# Antibody Fv variants against orotate phosphoribosyltransferase

The target is orotate phosphoribosyltransferase from *Streptomyces avermitilis*.

Target sequence: MDDVRGALLQQIKDKAVVHGKVTLSSGLEADYYVDLRRITLDGEAAPLVGQVLLDLTADLDFDAVGGLTMGADPVAAAMLHAAAARGRRLDAFVVRKAAKAHGLQRRVEGPEIKGRRVLVVEDTSTTGGSPLTAVEAVREAGAEVVGVATIVDRATGAAEKIEAGAGVPYRFAYDKDELGLD

Starting Fv, with VH and VL each numbered sequentially: VH: EVQLVESGGGLVQPGRSLRLSCTASGFTLIFSDISWVRQAPGKGLEWVAEIEGYFYFYHTEYAESVKGRFTISRDDSKSIVYLQMNSLRTEDTALYYCTRFPGEEVGIFPPGDLGKSVWGKGTTVTVSS VL: DIQMTQSPSSVSASVGDRVTITCRASQSVNDWLNWYQQKPGKAPKLLIYAADKLQSGVPSRFSGSGSGTDFTLTISSLQPEDFASYFCQQDLWAPKTFGGGTKVEME

All structures and all effects on binding are computed predictions, not measurements.

## VH L114N

The swap under test is VH L114N, and predicted binding worsens sharply against the starting template. In CDR-H3, VH L114 rests against target loop residues T126 and T127. Leucine plausibly suits the threonine methyl groups better than a polar amide does, but the variant cannot be placed reliably on the target, so its contacts are unknown. The template stays.

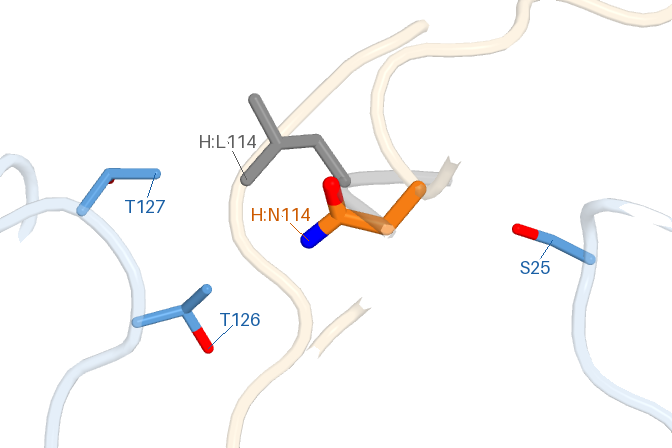
VH L114N laid onto the template's pose near target S25, T126 and T127, with the old side chain gray, the new one orange and target residues blue. The close-ups each come from a single predicted structure, whose polar contacts are dashed; the text goes by what most predictions agree on, which may be fewer bonds.

## VL L92I and VL A94Y

It would seem that VL L92I with VL A94Y leaves predicted affinity higher. Both sit in CDR-L3. VL I92 lies against target helix residue T133, as the leucine does. Where VL A94 only grazes target A98 and A99, VL Y94 packs against target K97, plausibly because a broad ring can cover a lysine's hydrocarbon stem.

Elsewhere, VH V2 and F27 gain contact with target S25, while VH R100 and E104 lose hydrogen bonds. Neither swap can be credited alone, and both enter the template.

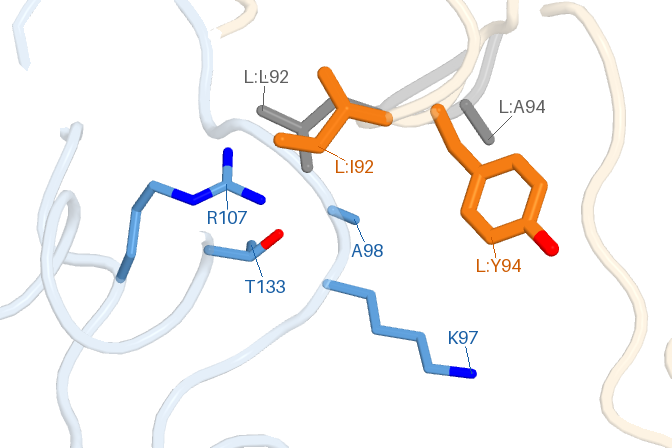
VL L92I and A94Y with target K97, A98, R107 and T133.

## VH G26H and VH G115N

With VH G26H and VH G115N, the modelled interaction is disfavoured. VH G26 in CDR-H1 brushes target T23 and L24, and histidine keeps only a faint touch on T23. VH G115 in CDR-H3 skims target S25, whereas asparagine finds no lasting partner. A salt bridge from VH E104 to target R154 also goes. The glycines may allow backbone shapes that larger residues resist, though their effects cannot be separated. The template keeps both.

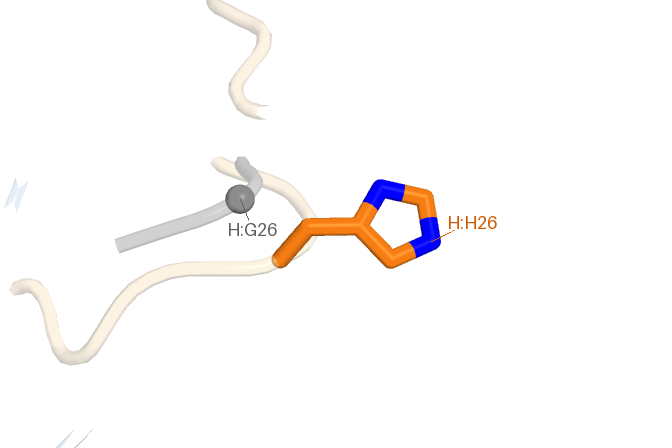
VH G26H, with no target residue near enough to be drawn.

## VH Y56K

The VH Y56K swap is predicted to help binding. In CDR-H2, VH Y56 hardly reaches target K97, and the new lysine puts a positive charge near that same residue. Like charges should repel, so the local contacts do not explain the gain. It may be indirect: VL Y94 adds a backbone hydrogen bond with target K97 and VH P110 meets target A30, although the salt bridge from VH E104 to target R154 is lost. VH K56 joins the template.

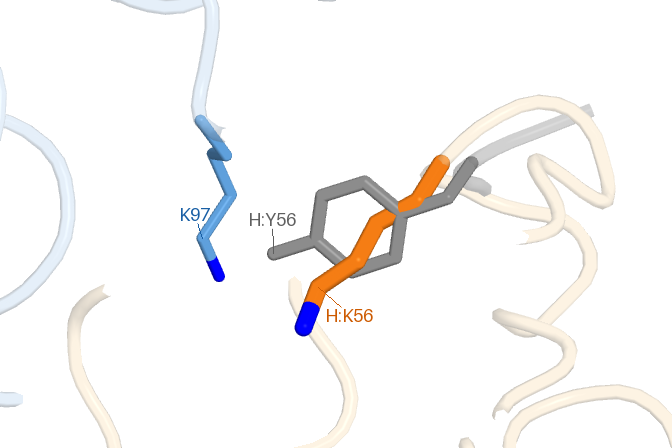
VH Y56K beside target K97.

## VH K116Y

For VH K116Y, computed binding holds about level. Lysine and tyrosine both lie against target S25 and S26 from this CDR-H3 position, suggesting that the contact needs no positive charge. The VH E105 backbone gains a hydrogen bond to target R154, while VL Y94 loses its bond to target K97. The template retains VH K116.

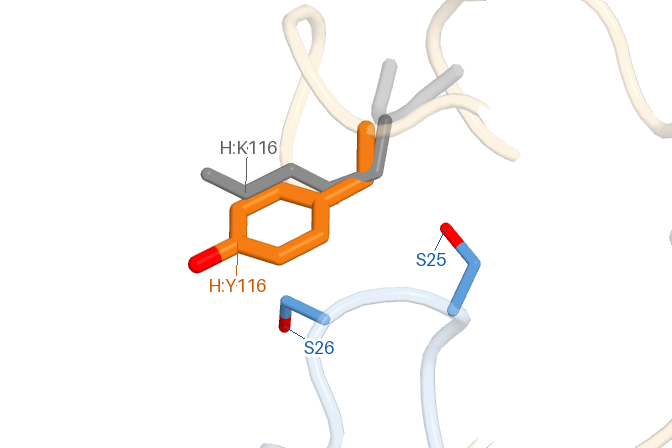
VH K116Y with target S25 and S26.

## VH F31L and VH R100Y

Together, VH F31L and VH R100Y appear to leave predicted affinity lower. In CDR-H1, VH F31 spans target strand residues V22 and Y33, but leucine reaches only V22. In CDR-H3, VH Y100 keeps the arginine's contact with target S25 and adds a hydrogen bond to its backbone. Lost aromatic packing against target Y33 is a plausible cost, although removing the arginine could also matter. Neither swap is kept.

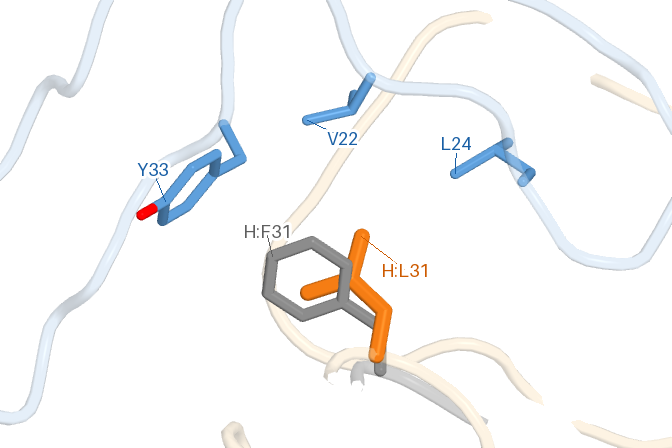
VH F31L with target V22, L24 and Y33.

## VL N30L

Under the VL N30L variant, interaction with the target is expected to be favoured. In the template, VL N30 of CDR-L1 makes only glancing contact with target helix residues L132 and E136. Leucine settles against both, probably because its nonpolar branch suits another leucine and the glutamate's methylene groups. The VH E105 backbone also gains a hydrogen bond to target T126. VL L30 is carried forward.

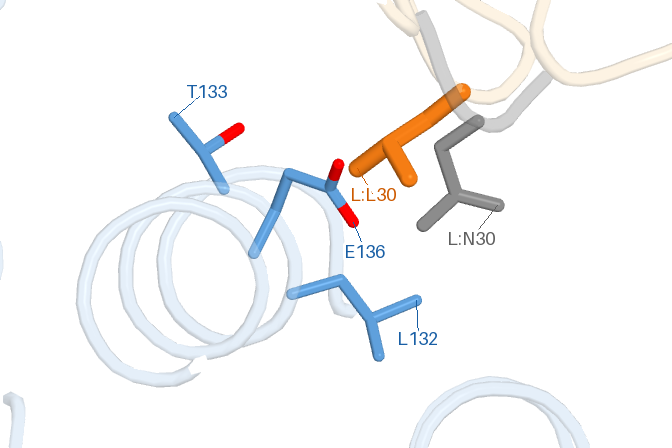
VL N30L with target L132, T133 and E136.

## VH F57M

The VH F57M swap is roughly neutral for modelled binding. In CDR-H2, VH F57 contacts target R37, L41 and M70, while methionine keeps only M70. A flexible hydrophobic side chain seems sufficient here, which suggests that the ring's reach to the target helix adds little. The template keeps VH F57.

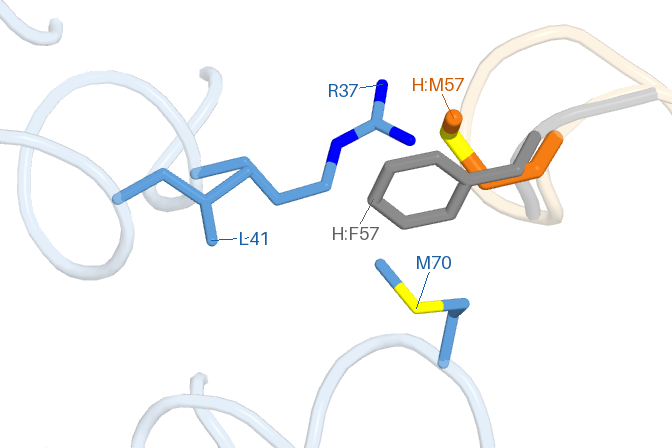
VH F57M with target R37, L41 and M70.

## VH F27Q and VH F109E

Here the swaps are VH F27Q and VH F109E, and predicted binding worsens. VH F109 in CDR-H3 covers a hydrophobic patch formed by target V22, L24 and Y33. Glutamate instead lies against target Y32 and R154, forming salt bridges with R154 and K176.

In CDR-H1, VH Q27 keeps the phenylalanine's contact with target S25 but loses T23, and neighbouring VH T28 loses its hydrogen bonds to that threonine. The new charge pairs apparently fail to repay these losses, though neither swap can be blamed alone. The template is unchanged.

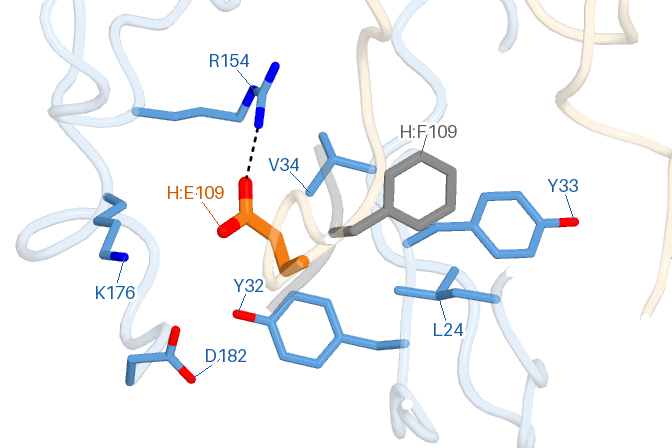
VH F109E with target L24, Y32, Y33, V34, R154, K176 and D182.

## VL W93Q

It would seem that VL W93Q leaves computed affinity far lower. In CDR-L3, VL W93 bridges target loop residues K97 and R107 and helix residue T133. Glutamine merely grazes target K97 and R107. A broad indole suits the long, positively charged side chains of lysine and arginine, and a small amide probably cannot replace that surface. The tryptophan stays.

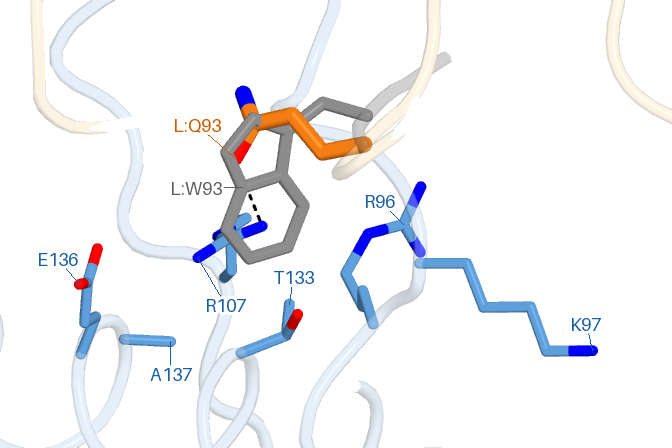
VL W93Q with target R96, K97, R107, T133, E136 and A137.

## VH F55Q and VL W32F

With VH F55Q and VL W32F, the predicted interaction is essentially unaffected. VH F55 in CDR-H2 lies against target Y33 and D35, whereas glutamine only brushes target R37. In CDR-L1, VL F32 preserves the tryptophan's contact with target G129, so a smaller ring may suffice. New backbone hydrogen bonds from VH G107 to target L36 and D123, along with VH I108 meeting target Y33, may offset the lost packing. Neither swap enters the template.

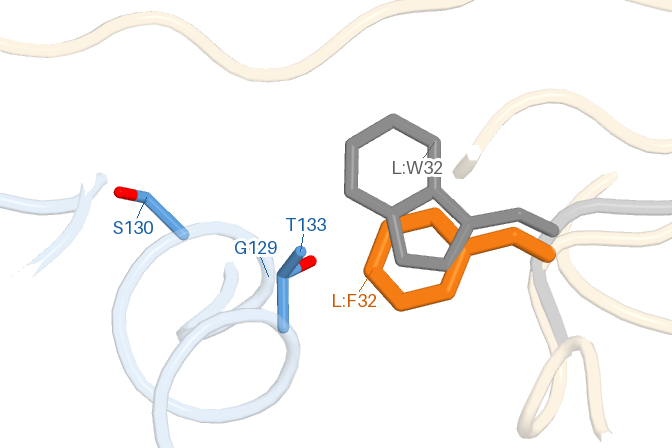
VL W32F with target G129, S130 and T133.

## VH K116M and VL W93Y

Pairing VH K116M with VL W93Y is predicted to hurt binding. VH M116 reproduces the lysine's packing against target S25 and S26 and its backbone hydrogen bond to S25. VL Y93 keeps target T133, reaches K100 and hydrogen-bonds to E136, but gives up the tryptophan's hold on target K97 and R107. That makes the VL swap the likelier cause, although it is not isolated here. Both swaps are dropped.

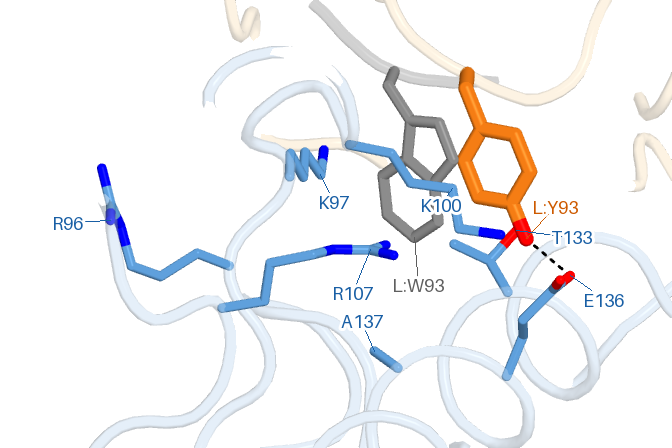
VL W93Y with target R96, K97, K100, R107, T133, E136 and A137.

## VL W93G

In the case of VL W93G, modelled binding worsens greatly. The tryptophan's packing against target K97, R107 and T133 vanishes, and glycine makes no stable contact in its place. Glycine may also loosen CDR-L3, but lost indole packing is the explanation that fits the glutamine and tyrosine variants too. The template keeps VL W93.

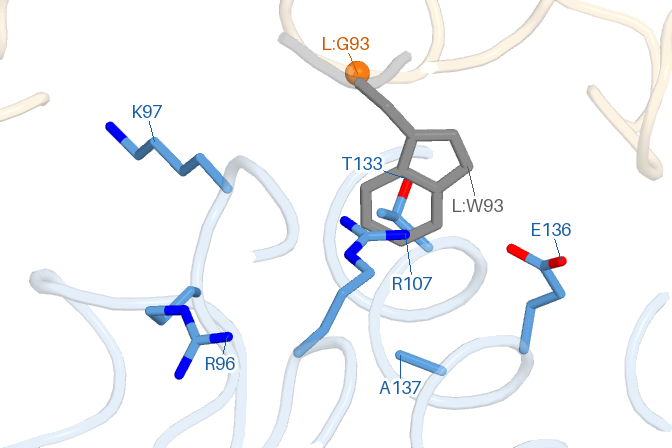
VL W93G with target R96, K97, R107, T133, E136 and A137.

## VL Y94P

VL Y94P appears to leave expected affinity lower. In CDR-L3, VL Y94 lies against target K97 and A98 and shares a backbone hydrogen bond with K97. Proline still touches target K97 but loses both A98 and that bond. Its small ring, restricted backbone and missing amide hydrogen could each contribute. The template retains VL Y94.

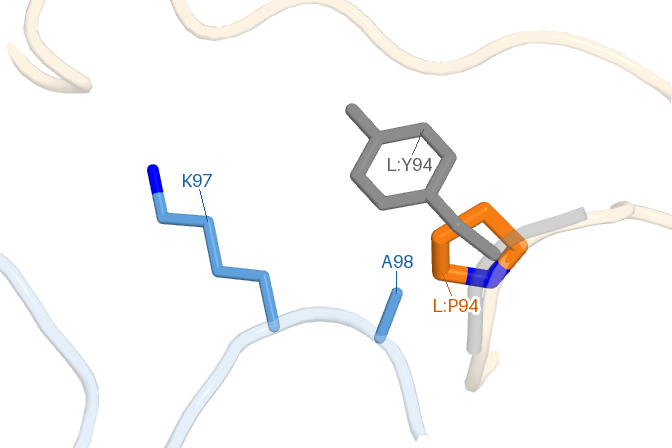
VL Y94P with target K97 and A98.

## The resulting design

The best design overall carries VH Y56K with VL N30L, L92I and A94Y. Its predicted binding is far better than that of the starting Fv, and its interface is modelled with confidence.

Final Fv: VH: EVQLVESGGGLVQPGRSLRLSCTASGFTLIFSDISWVRQAPGKGLEWVAEIEGYFKFYHTEYAESVKGRFTISRDDSKSIVYLQMNSLRTEDTALYYCTRFPGEEVGIFPPGDLGKSVWGKGTTVTVSS VL: DIQMTQSPSSVSASVGDRVTITCRASQSVLDWLNWYQQKPGKAPKLLIYAADKLQSGVPSRFSGSGSGTDFTLTISSLQPEDFASYFCQQDIWYPKTFGGGTKVEME

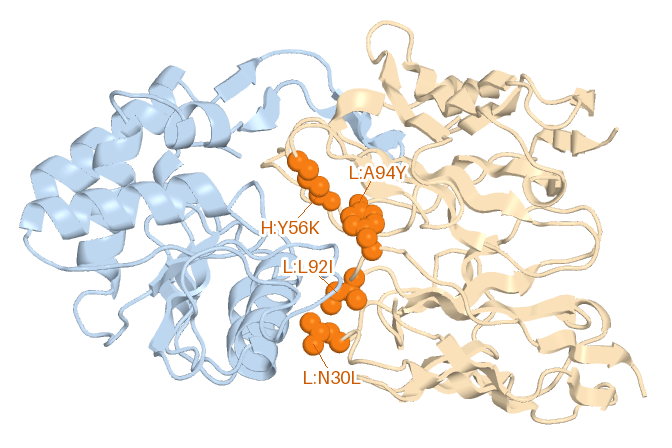
The whole final complex, with the target pale blue, the binder pale orange and side chains that differ from the start as orange spheres.

## What this target wants from a binder

The predictions most clearly favour tryptophan at VL 93, spanning target K97, R107 and T133, and leucine at VH 114, beside target T127. They also favour a nonpolar leucine at VL 30 against target L132 and E136. Tyrosine at VL 94, introduced together with VL I92, supplies packing and a backbone hydrogen bond at target K97. Lysine is preferred to tyrosine at VH 56, for reasons that remain unclear.

Evidence from paired swaps is less direct, but supports keeping VH F27, F31 and F109 against the target strands bearing V22 to L24 and Y33, along with VH G26, R100 and G115. VH 57 tolerates methionine, VH 116 tolerates tyrosine, and VH Q55 is accepted alongside VL F32.

The predictions argue against shrinking VL W93, putting asparagine at VH 114 or proline at VL 94, and, more tentatively, trading aromatic packing for salt bridges.